The target was a DUF2922 domain-containing protein from Clostridium.

Target sequence: MIERTARMAFKDVAGKKTNLTIKDVKQDVLDADISALMNSVITNKLLQTESGDLIEMLEAHVITKETKKVDL

Starting antibody Fv, with heavy (HC) and light (LC) chains each numbered sequentially: VH: EVQLVQSGAEVKKPGASVKVSCKASGYDILFHDHHWVRQAPGQGLEWIGYIFPIFGITTYRRKFQGRVTMTADTSTSTVYMELSSLRSEDTAVYYCARLPGGGLLSLNRAYWGQGTLVTVSS VL: DVQVTQSPSSLSASVGDRVTITCRSSQSVKEIDGDYLLSWYLHKPGKAPQLLIYEASKRASGVPDRFSGSGSGTDFTLTISSLQPEDFATYYCQQDDSGPITFGQGTKVEIK

The predicted pose of the binder on its target:
């Protein structure tokens, strides 16, 4: 079983790191799609922390987990 | 201003399919997850699934897997839900929505379409 | 699969009563930045659901302060401090599992 998660890190107005995590991302997701979403989050203020707005994109990862059942 | 406007009521026979549209305005559907929720007469709200267009994500509740397909057309700002092999118990009002919560990009607001009545009768 | 159960399924109350509705999740409700991803809705026939509470305890814009939410982990509560005539409706909690949604079965609040 393969699970893919996109984790996108941002900095808020207080300088704190926060993450947006999206499950079930497809294998063919593009770096450009992730960048576009992150830019929209900042530009359109789609997410806020208790400190306020997100102001900077820090990093992003696509994390792939493969789970194989072992017959015993 | 965010608005979701759904297609009109449908009457279908058992075994047919229905495709409900949800035209969005005030935002770019590419960057948001969109949920479909239904309510049968005398029943509660039942989540069907969601589509997140930029990532190509479609996730359906297990009960609907194999009968539902969700699609998005960013050029017309419209999301769709198609339900096949209709049964009388699929009679319900179907809503498209943007819902609050983490992992979802609608933190403190919910936006609901006006609902689409789908009636399945012999 | 997350399951969410509301209690009670229905209740009868009078204008001015304090009403408490509970929502129990089969798994700990997910958090973002310390806030639980649990919402409450008011729903009347023929209308779309109306968001009352988001992140367990925060009132949505325009929602009167007689509505409050509390709770943590698996157990959450909606309180209406003084029931008004417009509050006779069905109430739903909504749990979010980082995309997939689960609604409670609903609590119908009826006039006594």
């Amino acid at each position: 079983m393969i699970e893919r998660t996109a984790r996108m890190a941002f900095k808020d107005v207080a300088g704190k790191k926060t993450n947006l995590t999206i499950k079930d991302v497809k294998q063919d997701v593009l770096d450009a799609d992730i960048s576009a979403l992150m830019n929209s989050v900042i530009t359109n203020k789609l997410l806020q922390t208790e400190s306020g707005d997100l102001i900077e994109m820090l990093e992003a990862h696509v994390i792939t987990k493969e789970t194989k059942k072992v017959d015993l | 201003e965010v608005q979701l406007v759904q297609s009109g009521a449908e009457v279908k026979k058992p075994g047919a399919s229905v495709k409900v549209s949800c035209k969005a305005s005030g935002y770019d559907i590419l960057f948001h997850d969109h949920h479909w929720v239904r309510q049968a007469p005398g029943q509660g709200l039942e989540w069907i699934g969601y589509i997140f267009p930029i990532f190509g994500i479609t996730t359906y509740r297990r009960k609907f897997q194999g009968r539902v397909t969700m699609t998005a057309d960013t050029s017309t700002s419209t999301v769709y839900m198609e339900l096949s092999s209709l049964r009388s118990e699929d009679t319900a009002v179907y809503y498209c929505a943007r819902l609050p919560g983490g992992g979802l990009l609608s933190l403190n607001r919910a936006y609901w379409g006006q609902g689409t009545l789908v009636t399945v009768s012999s | 699969d997350v399951q969410v159960t509301q209690s009670p399924s229905s209740l009868s109350a009078s204008v001015g009563d304090r009403v408490t509705i509970t929502c129990r999740s089969s798994q700990s409700v997910k958090e973002i930045d310390g806030d639980y991803l649990l919402s409450w809705y008011l729903h009347k026939p023929g209308k779309a659901p109306q968001l009352l509470i988001y992140e367990a305890s925060k009132r949505a814009s325009g929602v009167p302060d007689r509505f409050s939410g509390s709770g943590s982990g698996t157990d959450f509560t909606l309180t209406i401090s003084s029931l008004q005539p417009e509050d006779f409706a069905t109430y739903y909690c909504q749990q979010d599992d980082s995309g997939p949604i689960t609604f409670g079965q609903g609590t119908k609040v009826e006039i006594k």

All structures and outcomes here were computed, and none was checked by experiment.

## Round 1: HC 52 and 107, LC 33

HC p.Phe52Trp, HC p.Leu107Lys and LC p.Asp33Gly together scored below the start, which remained the working design. HC Phe52 in CDR-H2 had rested against target Ile22 and Leu37, HC Leu107 in CDR-H3 had covered target Leu47, and LC Asp33 in CDR-L1 had grazed target Thr49. The variant could not be placed reliably. A charge beside a leucine was one plausible problem, but no substitution was isolated.

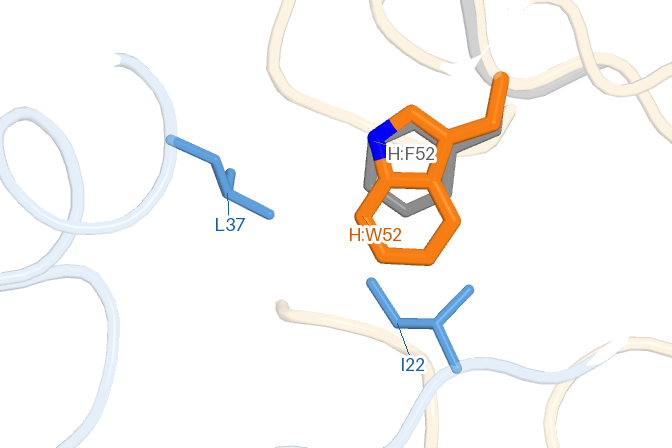
HC p.Phe52Trp is shown with the old side chain in gray, the new one in orange, and target Ile22 and Leu37 in blue. Throughout, dashed lines are the polar contacts of just the one model drawn; the text goes by what most predictions agree on, which may be fewer bonds.

## Round 2: HC 105, LC 33

With HC p.Leu105Met and LC p.Asp33Leu, predicted binding was reduced. HC Leu105 in CDR-H3 had nestled against target Leu20 and Leu47, whereas LC Asp33 was peripheral. The new geometry was uncertain, though flexible methionine may have suited that nonpolar patch less well than leucine.

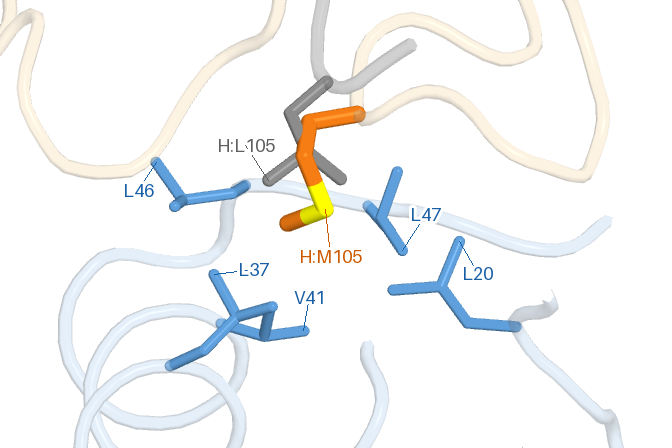
HC p.Leu105Met is shown near target Leu20, Leu46 and Leu47.

## Round 3: HC 52 and 57, LC 98

The combination of HC p.Phe52Val, HC p.Ile57Val and LC p.Ser98Gln was strongly disfavored by the calculation. HC Ile57 had lain against target Asp24 and Val25, and LC Ser98 in CDR-L3 against target Lys23. No dependable arrangement emerged. Both valines removed bulk from CDR-H2, which may have left gaps at the interface.

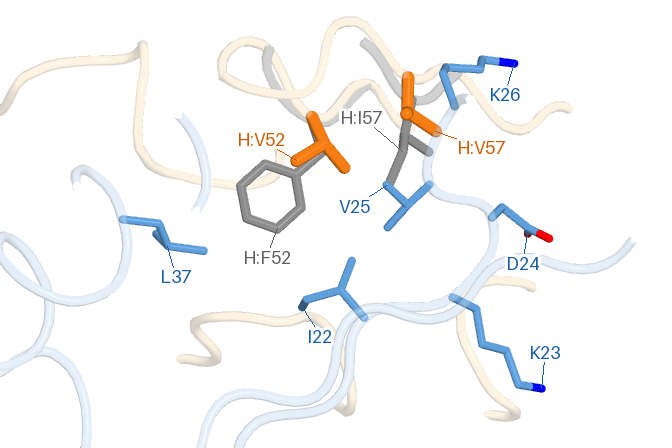
HC p.Ile57Val and p.Phe52Val are overlaid on the earlier pose, near target Ile22, Asp24, Val25 and Leu37.

## Round 4: LC 33

On its own, LC p.Asp33Glu weakened the modelled interaction. It kept the negative charge and lengthened a side chain that had only brushed target Thr49. Nearby target Glu50 might have repelled it, but the complex was too uncertain to tell.

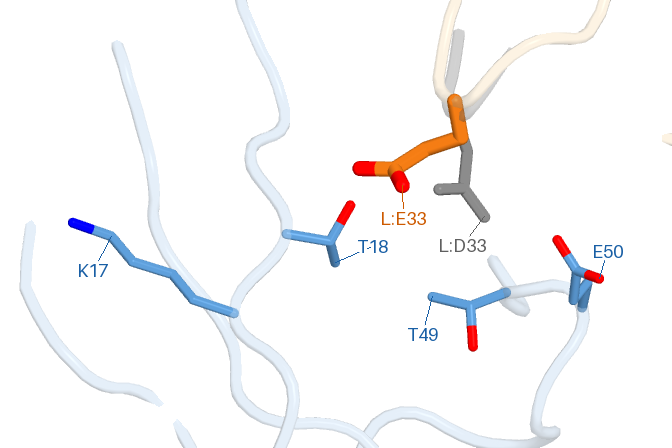
LC p.Asp33Glu is overlaid on the earlier pose, near target Lys17, Thr18, Thr49 and Glu50.

## Round 5: HC 54

HC p.Ile54His was expected to reduce affinity sharply. This CDR-H2 isoleucine had leaned on Asp33 and Leu37 in a target helix, and the histidine variant had no well-defined binding mode. A flat, polar ring probably fitted that surface less well than a branched aliphatic group.

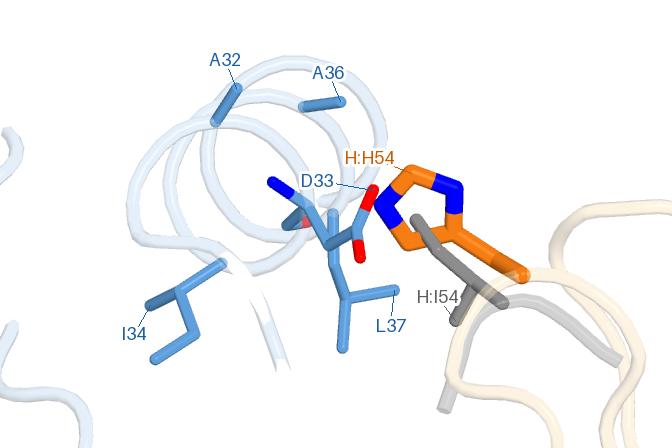
HC p.Ile54His is overlaid on the earlier pose, beside target Asp33, Ala36 and Leu37.

## Round 6: HC 52

HC p.Phe52Tyr scored below the working design. The only addition was a hydroxyl on the ring that had met target Ile22 and Leu37. Its position could not be established, but those side chains offer no hydrogen-bond partner, so burying it would probably have been costly.

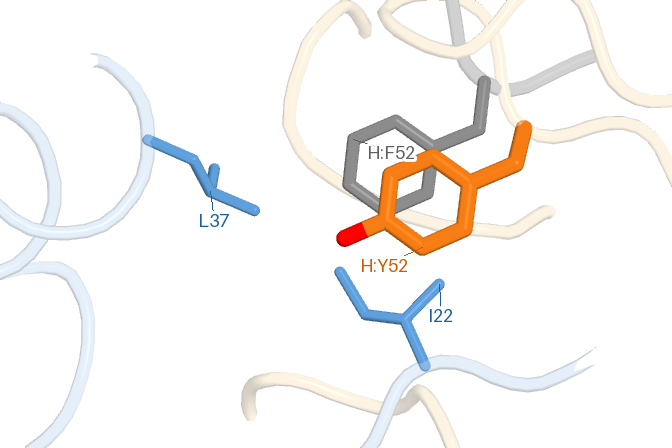
HC p.Phe52Tyr is shown with target Ile22 and Leu37.

## Round 7: LC 33 and 35

With LC p.Asp33Asn and LC p.Asp35Asn, predicted binding was improved, and both entered the working design. LC residue 33 exchanged its marginal contact with target Thr49 for a hydrogen bond to the backbone of Asn19, in a target strand. LC residue 35 had no consistent contact before or after. Elsewhere, the HC Gly56 backbone gained a hydrogen bond to target Lys26.

An amide side chain can donate a hydrogen bond where a carboxylate cannot, and shedding negative charge may also have helped. The credit could not be divided between the substitutions.

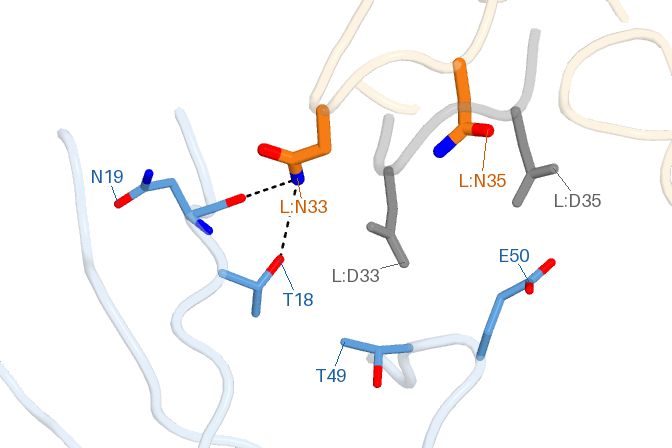
LC p.Asp33Asn and p.Asp35Asn are shown near target Thr18, Asn19, Thr49 and Glu50.

## Round 8: HC 57 and 105, LC 33

HC p.Ile57Val, HC p.Leu105Phe and LC p.Asn33Ser made the modelled interaction much weaker. HC Ile57 had contacted target Asp24 and Val25, HC Leu105 had sat among target Leu20, Leu46 and Leu47, and LC Asn33 had bonded to target Asn19. Without a trustworthy structure, crowding by phenylalanine and the shorter reach of valine and serine all remained possible causes.

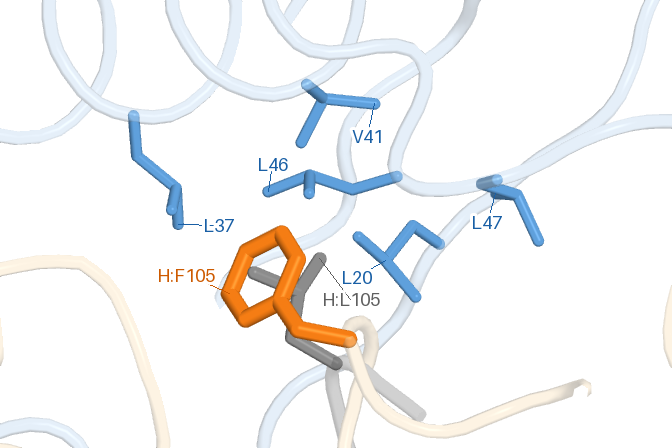
HC p.Leu105Phe is shown among target Leu20, Val41, Leu46 and Leu47.

## Round 9: HC 56

HC p.Gly56Glu scored far above the working design and was carried forward. Glycine had reached target Lys26 through a backbone hydrogen bond, while glutamate formed a salt bridge with it. As this was the only substitution, the gain belonged to it, most likely through charge pairing beside the hydrophobic contacts of CDR-H2.

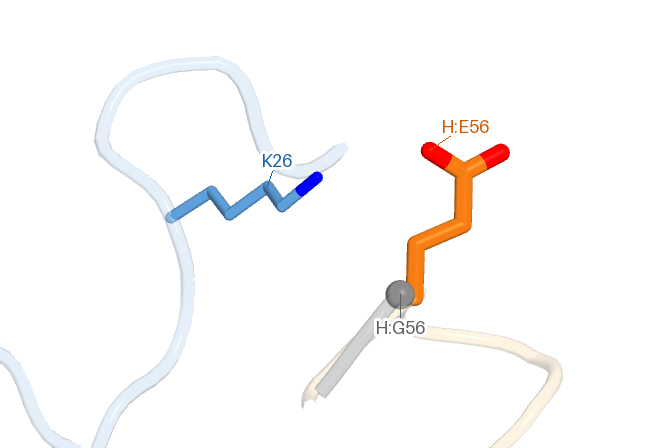
HC p.Gly56Glu is shown with target Lys26.

## Round 10: HC 57 and 103, LC 32

Together, HC p.Ile57Tyr, HC p.Gly103Thr and LC p.Ile32Thr greatly reduced predicted binding. HC Tyr57 hydrogen-bonded to target Asp24 but gave up target Val25. HC Thr103 pressed against target Ile22, which glycine had only skimmed, and LC residue 32 lost its faint contacts with target Asn19 and Thr21. The salt bridge from HC Glu56 to target Lys26 also disappeared, which may have outweighed the new contacts.

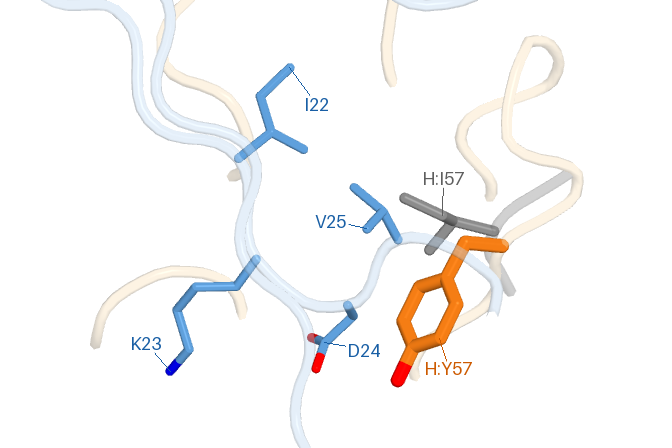
HC p.Ile57Tyr is shown near target Asp24 and Val25.

## Round 11: HC 102 and 106, LC 98

The combination of HC p.Gly102Ile, HC p.Ser106Gly and LC p.Ser98Gln was favored by the calculation and joined the working design. HC Ile102 settled against target Ile22, where glycine had merely grazed target Thr21. HC Gly106 made a backbone-to-backbone hydrogen bond with target Leu46, where serine had made no lasting contact, perhaps because glycine let the loop bend more freely.

LC Gln98 lay along target Thr21 and Lys23, though the earlier backbone bond to that lysine was gone. LC Ile32 gained contact with target Arg7, and LC Asn33 added a hydrogen bond to target Asn19 while leaving target Thr18. No single substitution could be credited.

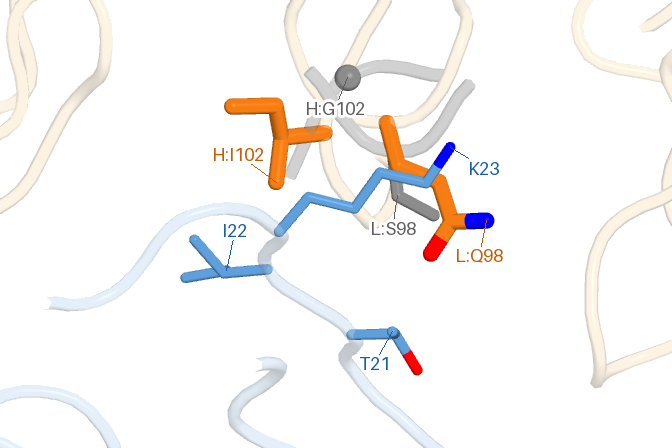
LC p.Ser98Gln and HC p.Gly102Ile are shown with target Thr21, Ile22 and Lys23.

## Round 12: HC 103, LC 33

HC p.Gly103Val with LC p.Asn33Thr was expected to reduce affinity. Valine, like glycine, made only glancing contacts. LC Thr33 lost the hydrogen bonds to target Asn19 and just brushed target Thr18, Gln48 and Thr49, while LC Ile32 left target Arg7. The loosened CDR-L1 seemed the likelier cause.

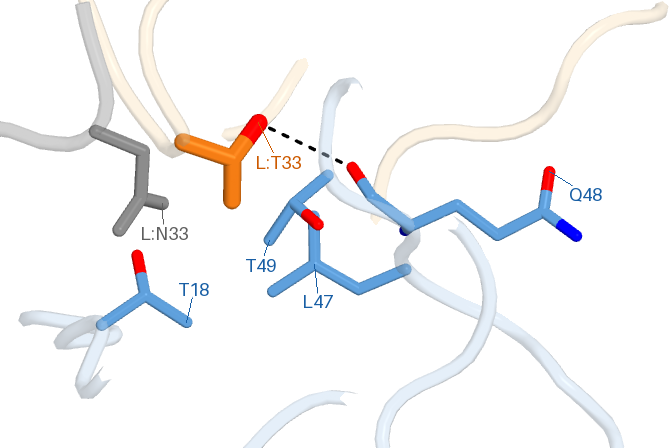
LC p.Asn33Thr is shown near target Thr18, Gln48 and Thr49, with the old binder overlaid on the new pose.

## Round 13: HC 56, 57 and 106

After HC p.Glu56Tyr, HC p.Ile57Tyr and HC p.Gly106Leu, the modelled interaction became far weaker. HC Tyr56 held target Lys26 by a backbone hydrogen bond in place of the salt bridge, and HC Leu106 lost the bond to target Leu46. HC Tyr57 contacted target Asp24, Val25 and Lys26.

The binder also shifted. LC Ile32 and Asn33 lost their close fit to target Arg7 and Asn19, and LC Lys58 lost a salt bridge to target Glu50, so the disturbance reached the unaltered chain.

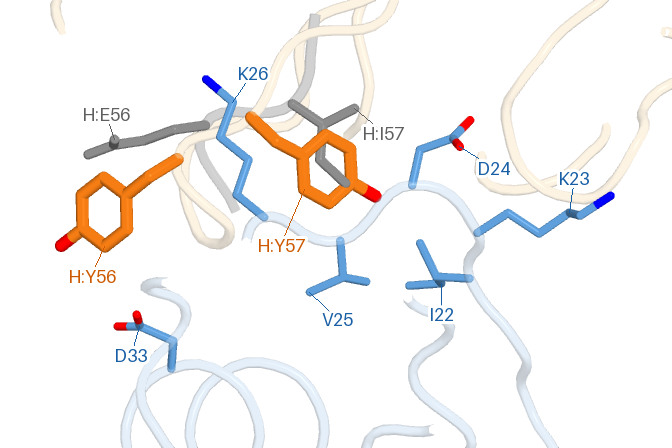
HC p.Ile57Tyr and p.Glu56Tyr are shown near target Asp24, Val25 and Lys26.

## Round 14: LC 32 and 33

LC p.Ile32Ser plus LC p.Asn33Phe was disfavored by the calculation. Serine no longer reached target Arg7, and phenylalanine, whose side chain lacks hydrogen-bonding groups, only skimmed target Asn19. The salt bridge between LC Lys58 and target Glu50 was lost too.

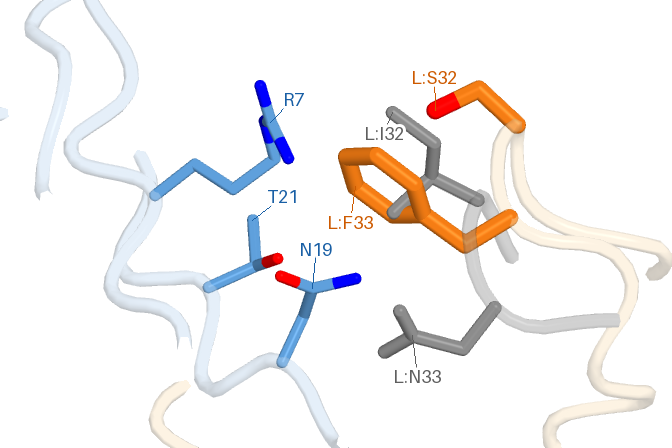
LC p.Asn33Phe and p.Ile32Ser are shown near target Arg7, Asn19 and Thr21, with the old binder overlaid on the new pose.

## Round 15: HC 54 and 57

HC p.Ile54Lys and HC p.Ile57Trp together scored far below the working design. The first isoleucine had rested on target Asp33, the second on target Asp24 and Val25. Lysine beside an aspartate might look attractive, but no reliable complex resulted. Both sites may have preferred compact aliphatic shapes.

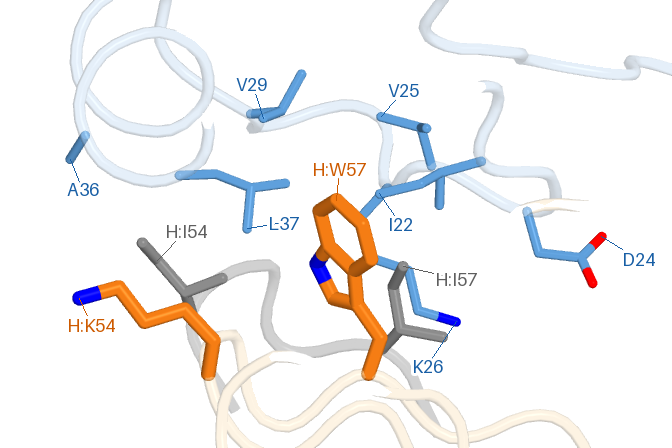
HC p.Ile57Trp and p.Ile54Lys are shown near target Asp24, Val25, Ala36 and Leu37.

## Round 16: HC 54 and 105

With HC p.Ile54Gln and HC p.Leu105Trp, predicted binding fell steeply. HC Ile54 had met target Asp33, while HC Leu105 by then only lightly touched target Leu20, Val41, Leu46 and Leu47. The new contacts were unresolved, so either added polarity at the helix or excess bulk in CDR-H3 could have been responsible.

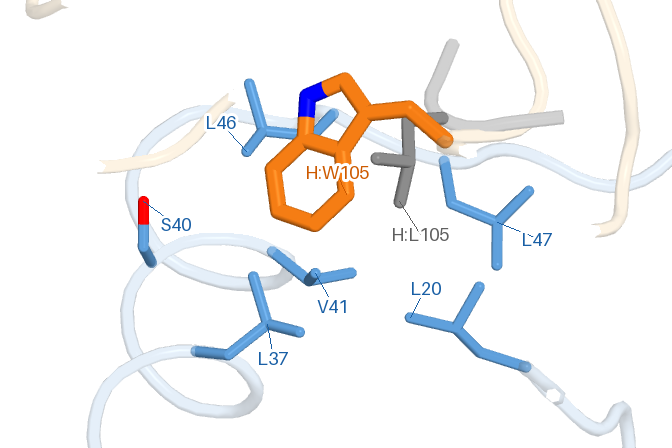
HC p.Leu105Trp is overlaid on the earlier pose, among target Leu20, Val41, Leu46 and Leu47.

## Round 17: HC 52 and 105

Pairing HC p.Phe52Trp with HC p.Leu105Ile was expected to reduce affinity greatly. Tryptophan kept the contacts with target Ile22 and Leu37, HC Ile105 brushed target Thr18, Leu47 and Gln48, and LC Asn33 regained target Thr18. These modest changes did not explain so large a drop.

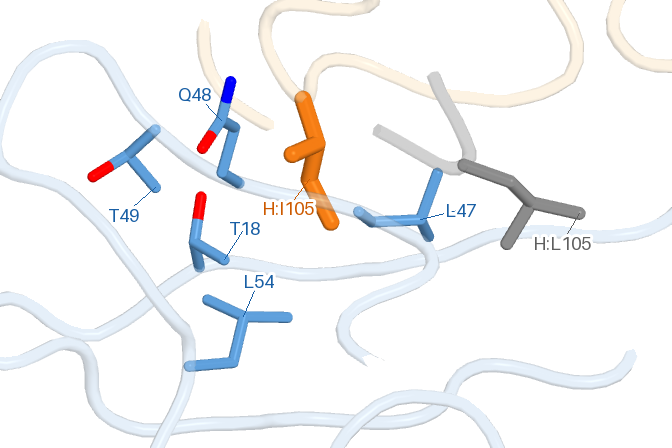
HC p.Leu105Ile is shown near target Thr18, Leu47 and Gln48, with the old binder overlaid on the new pose.

## The final design

The best design was that of round 11, which scored far above the start and had a confidently predicted interface. It carried HC p.Gly56Glu, p.Gly102Ile and p.Ser106Gly, with LC p.Asp33Asn, p.Asp35Asn and p.Ser98Gln.

Final sequences: VH: EVQLVQSGAEVKKPGASVKVSCKASGYDILFHDHHWVRQAPGQGLEWIGYIFPIFEITTYRRKFQGRVTMTADTSTSTVYMELSSLRSEDTAVYYCARLPGIGLLGLNRAYWGQGTLVTVSS VL: DVQVTQSPSSLSASVGDRVTITCRSSQSVKEINGNYLLSWYLHKPGKAPQLLIYEASKRASGVPDRFSGSGSGTDFTLTISSLQPEDFATYYCQQDDQGPITFGQGTKVEIK

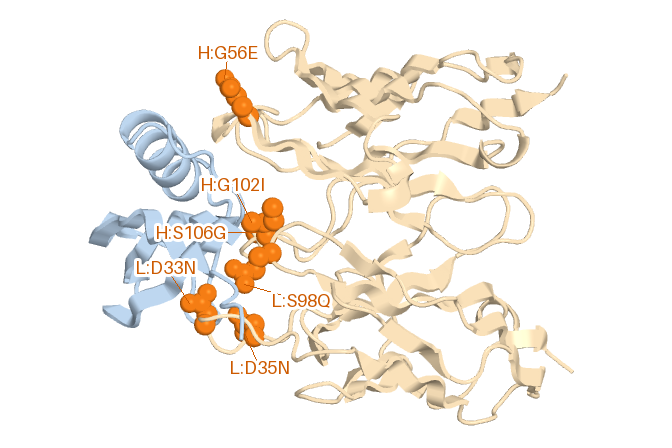
The final complex is shown with the target in pale blue, the binder in pale orange, and side chains differing from the start as orange spheres.

The predictions favored a closely fitted hydrophobic center. HC Phe31, Phe52 and Phe55 gathered around target Leu37, with the latter two and HC Ile102 covering target Ile22. Isoleucines at HC 54 and 57 flanked them, while HC His32 and Leu104 met target Leu46 and Leu47.

Around that center, the calculation favored complementary polar groups, most clearly glutamate at HC 56 opposite target Lys26. LC Asp97 and Lys58 paired with target Lys23 and Glu50, LC Asn33 hydrogen-bonded to target Asn19, and HC Gly106 bonded to the backbone of target Leu46. LC Ile32 and Gln98 added contact along the target strands.

The substitutions to avoid, judging by predictions for single changes, were histidine at HC 54, tyrosine at HC 52 and glutamate at LC 33. Every variant replacing HC Ile57, HC Leu105, HC Gly103 or LC Asn33 also scored lower, though always alongside other substitutions. Overall, the predictions favored keeping the size and shape of the existing nonpolar side chains while matching the target's surrounding charges and backbone groups.